The target is a glycosyltransferase family 2 protein from Klebsiella: MCKVSVIVPVYNVEKYLPECIDSLLKQTFEDVEFIFVNDGSTDLSSNILEKYKELDQRIIIINKTNGGVVTTRPIGLKSATGQYIMFLDSDDTLPPNAIETMYSLANSNNCERLC

The starting binder is a nanobody, numbered sequentially along its chain: QVQLVESGGGLVQAGDSLRLSCAASGRTDDLHNIAWFRQAPGKEREFVAAITWSIDFPYYADSVRGRFTISKDNAKNTVNLRMNSLKSEDTAIYYCAAGSKSNRGGITSVNAYGYWGQGTQVTVSS

The predicted pose of the binder on its target:
Amino acid sequence: MCKVSVIVPVYNVEKYLPECIDSLLKQTFEDVEFIFVNDGSTDLSSNILEKYKELDQRIIIINKTNGGVVTTRPIGLKSATGQYIMFLDSDDTLPPNAIETMYSLANSNNCERLC
Amino acid sequence: QVQLVESGGGLVQAGDSLRLSCAASGRTDDLHNIAWFRQAPGKEREFVAAITWSIDFPYYADSVRGRFTISKDNAKNTVNLRMNSLKSEDTAIYYCAAGSKSNRGGITSVNAYGYWGQGTQVTVSS
């Protein structure tokens, strides 16, 4: 079990996926899993995901038949083990402190309610 | 049960090239990644480059991308770092590190690596 799960839907994004993954590998927050849900891509997206999984064991790949984002996010959520959930589009990137900032804010709010 | 021995460090001029080697021995069947880190005086260890043991897929820190090349020789259980266009800011002790398949740390984190070499000094003078 980790502190944050980042869910990334993937469909035919071979052009953008390396930059997306690179931004996740550079995050300052380490207690994180990266769940890529491959929605039946027909380009090199699947090959790219497998190569990066060999580099970083926090990467989790779920392959499914094409069904659009409506079917993809629930599958990622079902697999997630994180205390908190983030979604990221596969054509987008995160600044290096993004996950750390999100976790710090979310955890602070939970402490105030429980205290 | 994995030993890592670095070699190839030395004193060079800015703009020069240098080649570092990391020899891995012992129980290498559990290794997942081999990486280079470096530590300049007064600074934290920083990630330089990594390569997967099973496939030829390298990953580089932004500061060295395009100048450094990591490669492996499976027959010799060695990983090499070719450093081109060296700059004074590349001056550091360079450490070889190896991670096992059971580690949950990220590829750029020292926490992903359980085995470390002794380090080799690289000094780049202007």
């Amino acid at each position: 079990m980790c502190k944050v799960s980042v869910i990334v839907p993937v469909y035919n994004v071979e052009k953008y996926l390396p930059e997306c993954i690179d931004s996740l590998l550079k995050q300052t927050f380490e207690d994180v899993e990266f769940i890529f849900v491959n929605d039946g891509s027909t380009d090199l997206s699947s090959n790219i995901l497998e190569k990066y999984k060999e580099l970083d064991q926090r990467i989790i790949i779920i392959n499914k038949t094409n069904g659009g984002v409506v079917t993809t996010r629930p599958i990622g959520l079902k697999s997630a083990t994180g205390q908190y959930i983030m979604f990221l589009d596969s054509d987008d990137t995160l600044p290096p402190n993004a996950i750390e900032t999100m976790y710090s804010l979310a955890n602070s709010n939970n402490c105030e309610r429980l205290c | 049960q994995v030993q890592l021995v670095e070699s190839g460090g030395g004193l060079v001029q800015a703009g020069d090239s240098l080649r570092l080697s990391c020899a891995a021995s012992g129980r290498t069947d559990d290794l997942h990644n081999i990486a280079w880190f470096r530590q300049a005086p007064g600074k934290e260890r920083e990630f330089v480059a990594a390569i997967t043991w099973s496939i030829d897929f390298p990953y580089y820190a932004d500061s060295v991308r395009g100048r450094f090349t990591i490669s492996k020789d499976n027959a010799k259980n060695t990983v090499n770092l070719r450093m081109n266009s060296l700059k004074s800011e590349d001056t550091a002790i360079y450490y070889c590190a190896a991670g096992s398949k059971s580690n949950r740390g990220g590829i750029t984190s020292v926490n992903a690596y359980g085995y470390w070499g002794q380090g080799t000094q690289v000094t780049v003078s202007s």

All structures here are modeled, and all effects on binding are estimates untested by experiment.

We begin with aspartate in place of Gly106, in the binder's CDR3, which greatly weakens predicted affinity. The glycine only grazes target Asp56 and Arg58, and the variant has no reliable bound pose. A carboxylate may be repelled by Asp56, or there may be little room for a side chain. The starting design remains the incumbent, the best so far, on which the next step builds.

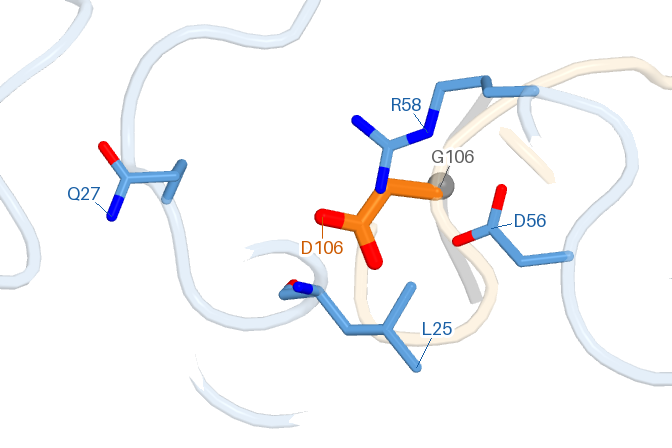
Aspartate (orange) in place of Gly106 (gray), overlaid on the earlier pose, with target Leu25, Gln27, Asp56 and Arg58 in blue. Each close-up shows one of several predicted models, with close polar atoms joined by dashes; a bond that most other predictions lack is treated as absent in the text.

With alanine in place of Gly105 and arginine in place of Gly106, the variant is modeled as a poorer binder. The alanine adds no contact. The arginine forms a salt bridge with target Glu30, lies against Arg58 and hydrogen-bonds to the Gln27 backbone, but binder Ser109 loses its bond to Glu30. New contacts need not add up to a gain.

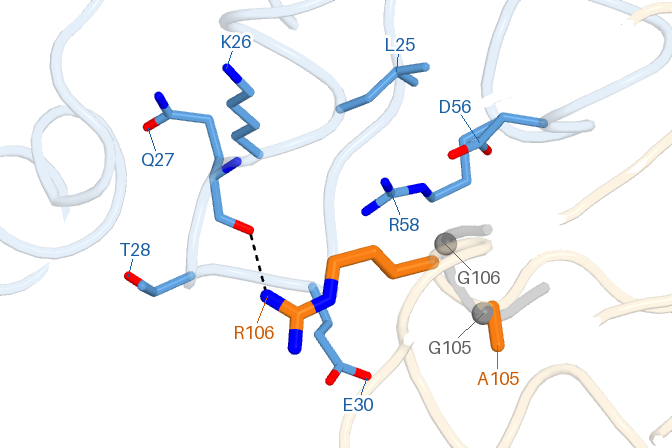
Alanine and arginine in place of Gly105 and Gly106, with target Gln27, Glu30, Asp56 and Arg58.

In CDR2, asparagine in place of Ile55 is a predicted setback. Isoleucine rests against target Lys51 and Glu54, whereas asparagine only brushes Glu54. Charged side chains have hydrocarbon stems, which probably suit a nonpolar neighbor better.

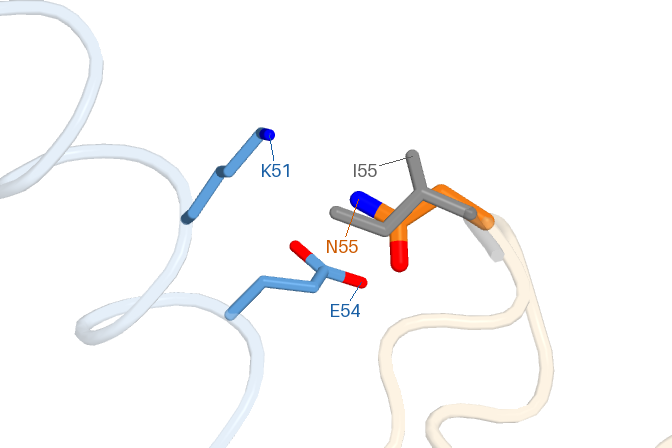
Asparagine in place of Ile55, with target Lys51 and Glu54.

For tryptophan in place of Gly106, the computed effect on binding is strongly unfavorable. Glycine's light touch on target Asp56 and Arg58 gives way to an uncertain pose. Since both an acid and an aromatic fare badly, space or backbone flexibility seems a better explanation than charge alone.

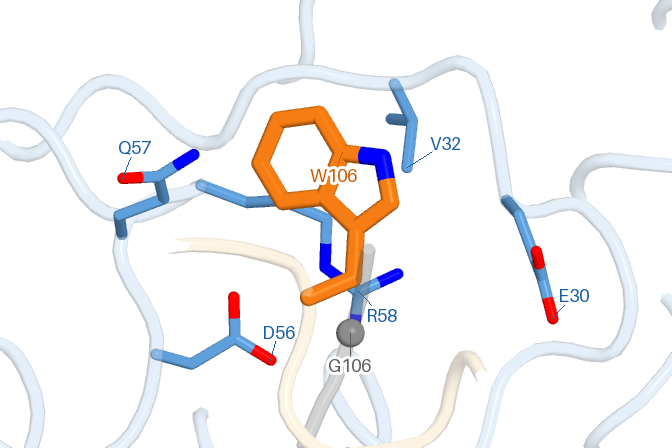
Tryptophan in place of Gly106, with target Glu30, Val32, Asp56 and Arg58.

With isoleucine in place of Phe57 in CDR2, the binder is expected to underperform the incumbent. The ring covers target Lys51, Tyr52 and Leu55; isoleucine trades Tyr52 for Glu54. Binder Thr108 gains a hydrogen bond to the target backbone, but binder Asn33 and Ser54 lose their hydrogen bonds and His32 loses packing, suggesting that the ring helps seat its neighbors.

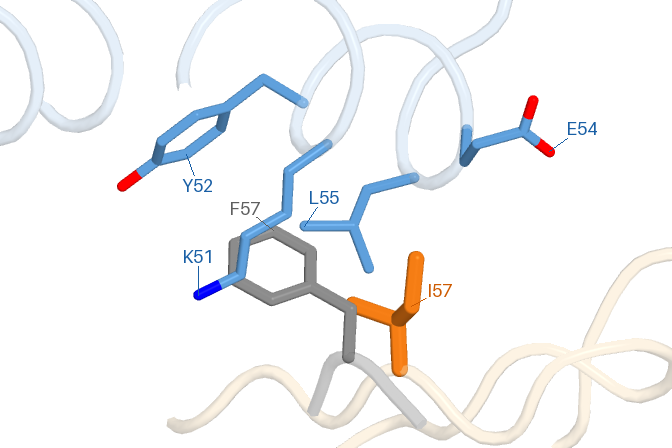
Isoleucine in place of Phe57, with target Lys51, Tyr52, Glu54 and Leu55.

Note that alanine in place of Ile107, in CDR3, improves predicted affinity. Alanine keeps the contact with target Leu55 and the backbone hydrogen bond to Asp56, and now also fits against Asp56. The smaller side chain may let the loop settle closer, although binder Lys101 loses its backbone bond to target Gln57. This design becomes the incumbent.

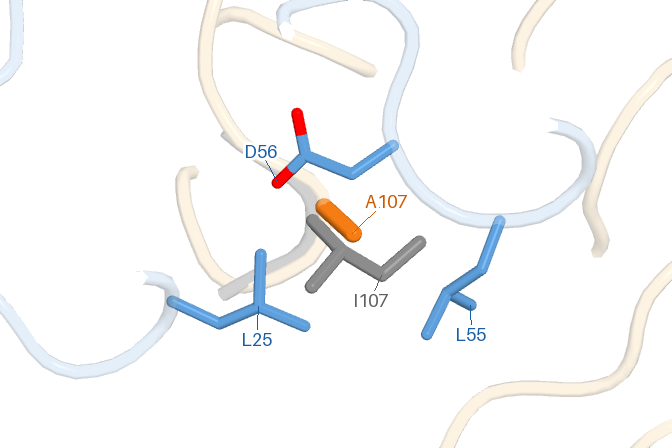
Alanine in place of Ile107, with target Leu25, Leu55 and Asp56.

The variant with asparagine in place of Ile55 and arginine in place of Phe57 is modeled as a severely compromised binder. The original pair covers target Lys51, Tyr52, Glu54 and Leu55; the new pair yields no dependable pose. Lost nonpolar surface and a positive charge near Lys51 are plausible causes that this step cannot separate.

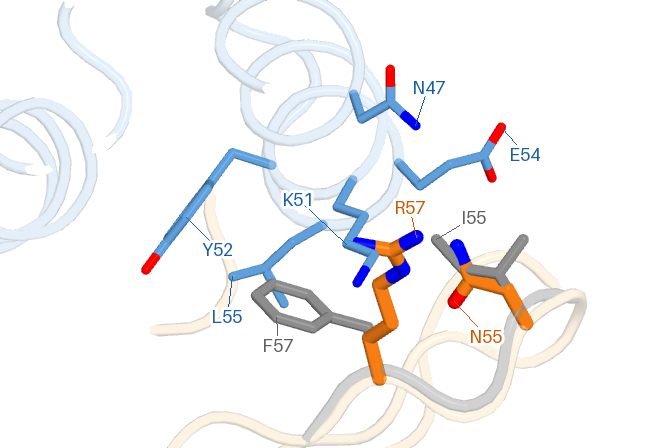
Asparagine and arginine in place of Ile55 and Phe57, overlaid on the earlier pose, with target Lys51, Tyr52, Glu54 and Leu55.

Glutamine in place of Gly106 amounts to a large predicted setback. Where glycine skims target Asp56 and Arg58, even this neutral, flexible side chain leaves the binder without a convincing placement. That supports the inference that the loop needs glycine's size or conformational freedom.

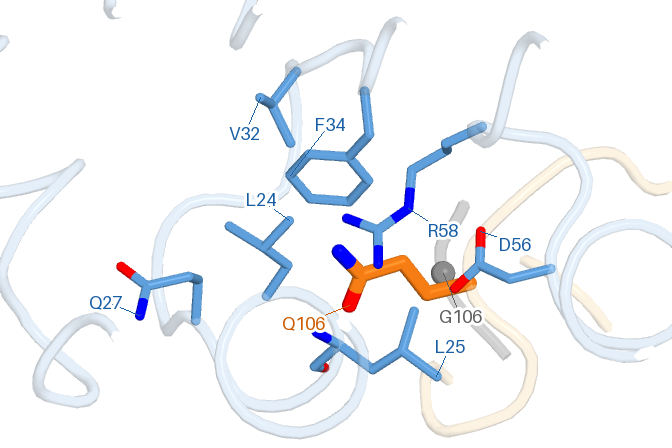
Glutamine in place of Gly106, overlaid on the earlier pose, with target Leu25, Gln27, Asp56 and Arg58.

For glutamate in place of Lys101, in CDR3, the estimated effect is very unfavorable. Both residues scarcely reach target Gln57, yet binder Asn111 loses its hydrogen bond to target Glu30. The local contacts do not explain so large a drop; reversing a charge near an acid-rich surface may contribute.

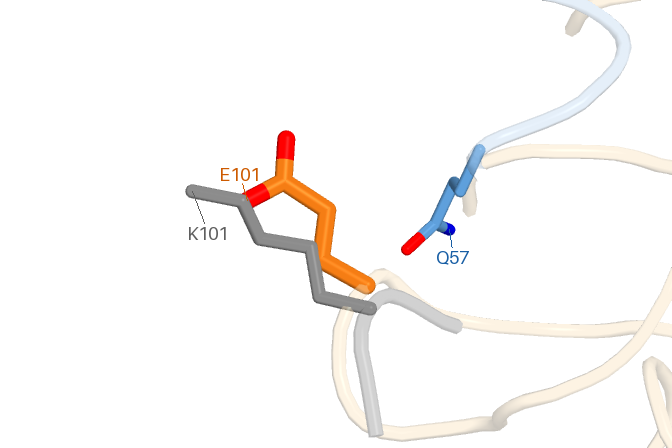
Glutamate in place of Lys101, with target Gln57.

As long as it carries leucine in place of Phe57, the binder is expected to fall far behind the incumbent. The ring's fit against target Lys51, Tyr52 and Leu55 is replaced by no trustworthy arrangement. Taken with the isoleucine result, this suggests that flat aromatic shape matters beyond hydrophobicity.

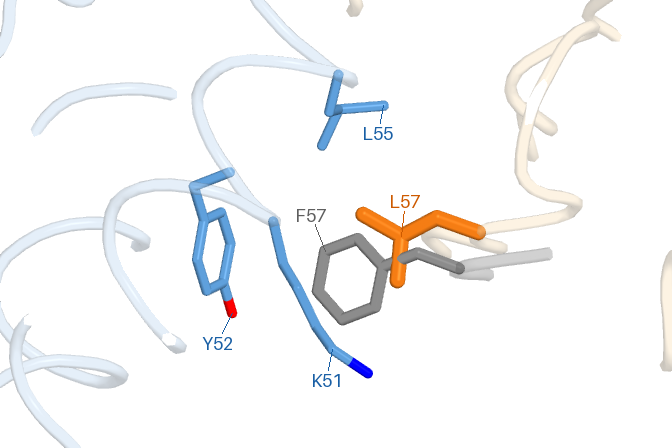
Leucine in place of Phe57, with target Lys51, Tyr52 and Leu55.

Serine in place of Thr52 in CDR2, together with serine in place of Asn103 in CDR3, improves predicted affinity. Ser52 stays against target Glu54 but gives up Leu55, while Ser103 makes a backbone hydrogen bond to target Gln57, which asparagine hardly reaches. Binder His32 and Thr108 gain bonds to the backbone of target Lys53 and Leu25, respectively, and binder Ala107 slips off target Leu55. Neither substitution can be credited alone, and both enter the incumbent.

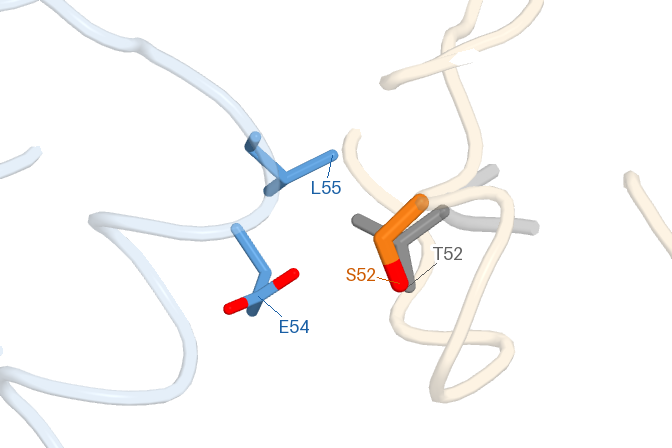
Serine in place of Thr52, with target Glu54 and Leu55.

The variant with isoleucine in place of Phe57 and arginine in place of Gly106 behaves in the model as a much poorer binder. It removes the ring beside target Tyr52 and the glycine beside target Asp56, and no clear pose emerges. Both substitutions have appeared in weaker designs, so either could contribute.

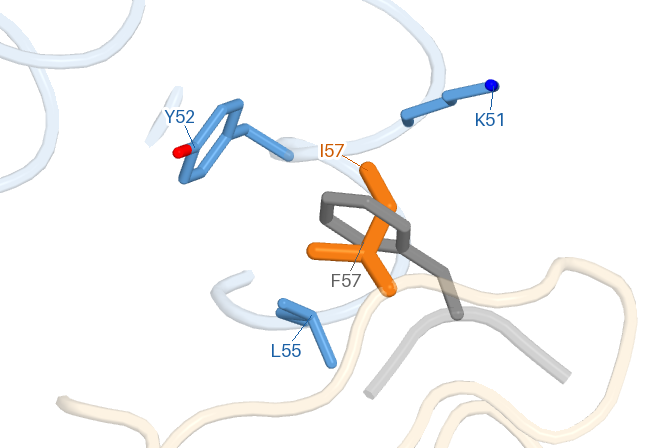
Isoleucine in place of Phe57, with target Lys51, Tyr52 and Leu55.

Glutamine in place of Lys101 with arginine in place of Gly106 is, in sum, a major predicted setback. Position 101 loses its faint contact with target Gln57, and the arginine lies against target Glu30 and Arg58 without a salt bridge. Binder Ala107 regains target Leu55, but binder His32, Ser100 and Ser103 lose hydrogen bonds, perhaps because the loops shift.

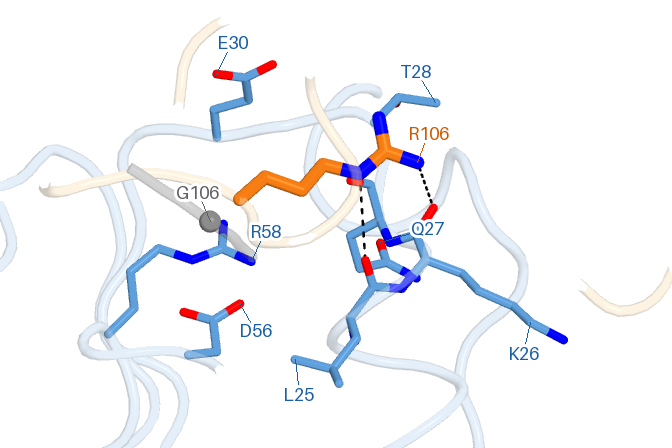
Arginine in place of Gly106, with target Gln27, Glu30, Asp56 and Arg58.

In CDR1, glycine in place of His32 and serine in place of Asn33 have an unfavorable computed effect. The original pair hydrogen-bonds to the target backbone from Lys53 to Leu55, and the replacements seem too short to do so. Binder Ala107 recovers target Leu55, but binder Ser52 loses its packing, and Ser100 and Ser103 their bonds to target Gln57.

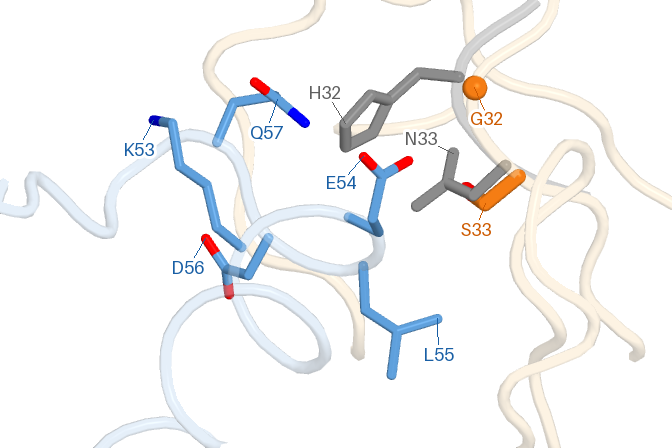
Glycine and serine in place of His32 and Asn33, with target Lys53 through Gln57.

With phenylalanine in place of Ser109, in CDR3, the binder is expected to outbind the incumbent. Serine's hydrogen bond to target Glu30 gives way to a ring lying across Thr28 and Glu30. That glutamate also gains a backbone hydrogen bond from binder Gly106 and packing from Asn111. Broader coverage of this target loop probably explains the gain, and the substitution is kept.

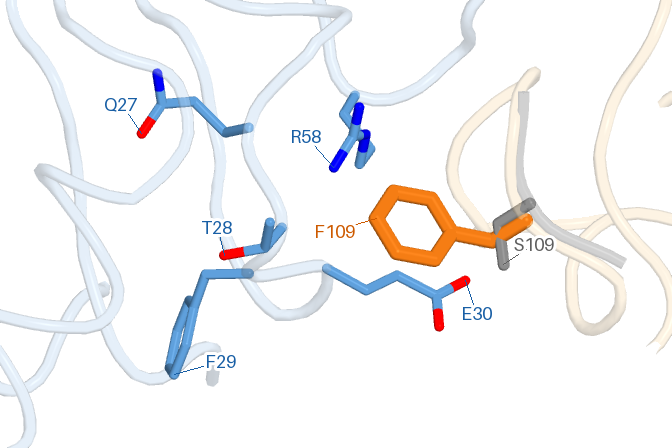
Phenylalanine in place of Ser109, with target Gln27 through Glu30 and Arg58.

Note that tyrosine in place of Phe109 weakens predicted affinity. Tyrosine hydrogen-bonds to the backbone of target Gln27 and contacts Glu30 and Arg58, but leaves Thr28, while binder Gly106 loses its bond to Glu30. Satisfying the hydroxyl may pull the ring out of a better position, and phenylalanine stays.

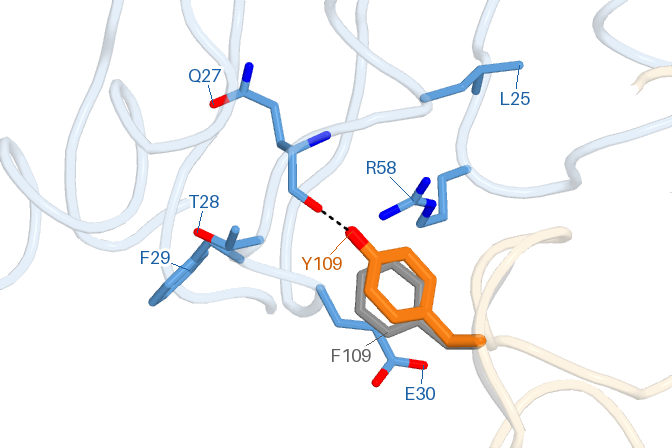
Tyrosine in place of Phe109, with target Gln27, Thr28, Glu30 and Arg58.

The CDR2 variant with glutamine in place of Ala50 and alanine in place of Ser54 is modeled as a compromised binder. Glutamine makes fuller contact with target Leu55, but alanine lacks the hydroxyl that bonds to target Glu54. Binder Asn33 and Thr108 also lose their bonds to the target backbone. The added packing apparently does not repay these losses.

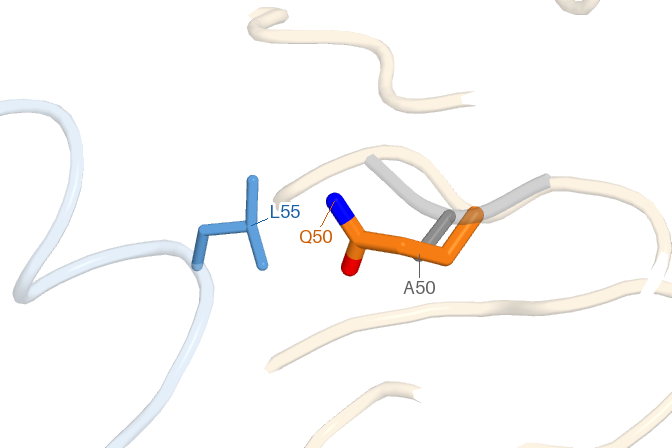
Glutamine in place of Ala50, with target Leu55.

Arginine in place of Tyr59, also in CDR2, is a large predicted setback. Tyrosine hydrogen-bonds to target Asp22 and nestles against Leu25 and Leu55; with arginine, no credible pose is found. Arginine could in principle pair with the aspartate, but probably cannot replace a ring beside the leucines.

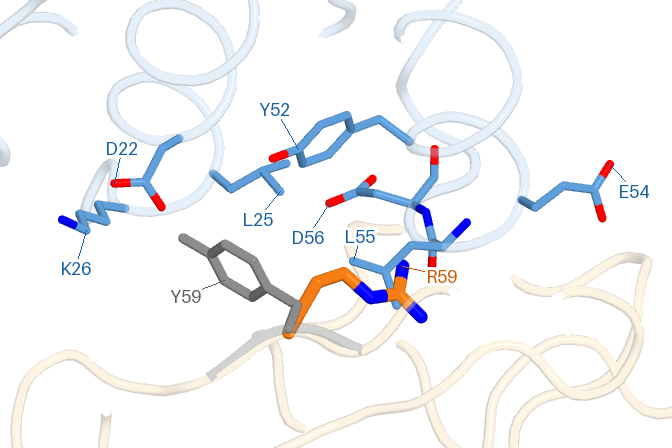
Arginine in place of Tyr59, overlaid on the earlier pose, with target Asp22, Leu25 and Leu55.

The best design carries serine in place of both Thr52 and Asn103, alanine in place of Ile107 and phenylalanine in place of Ser109. It has a confidently modeled interface and is predicted to bind far better than the start: QVQLVESGGGLVQAGDSLRLSCAASGRTDDLHNIAWFRQAPGKEREFVAAISWSIDFPYYADSVRGRFTISKDNAKNTVNLRMNSLKSEDTAIYYCAAGSKSSRGGATFVNAYGYWGQGTQVTVSS

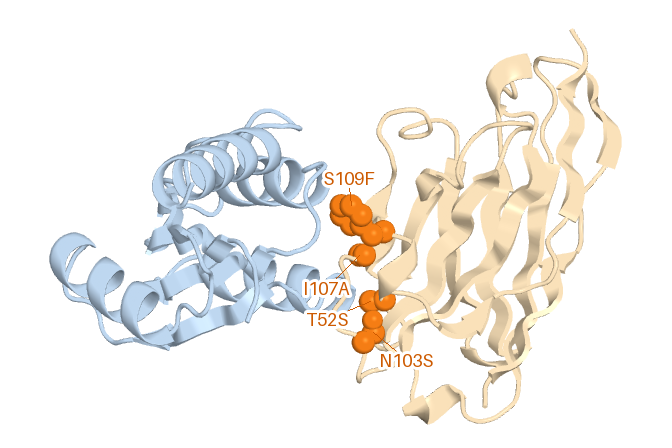
The final complex, with the target pale blue, the binder pale orange and the substituted side chains as orange spheres.

Along the target's helix from Lys51 to Leu55, the predictions favor a nonpolar side chain at binder position 55 and an aromatic ring at 57, with binder Tyr59 spanning target Leu55, Leu25 and Asp22. Around these they favor hydrogen bonds: binder His32, Asn33 and Thr108 to the target backbone, Ser54 to target Glu54, and the CDR3 backbone to target Asp56 and Gln57. Binder framework residues Asp62 and Arg65 form salt bridges with target Lys26 and Asp22, respectively, though no step tests them.

In CDR3, the predictions favor glycine at 106, alanine at 107 and phenylalanine at 109, which joins Gly106 and Asn111 around target Glu30. The serines at binder positions 52 and 103 are supported only as a pair. The predictions argue against adding a side chain at 106, an acid at 101 or a ring hydroxyl at 109, against shortening the CDR1 side chains at 32 and 33 together, and against giving up the aromatic rings at 57 and 59.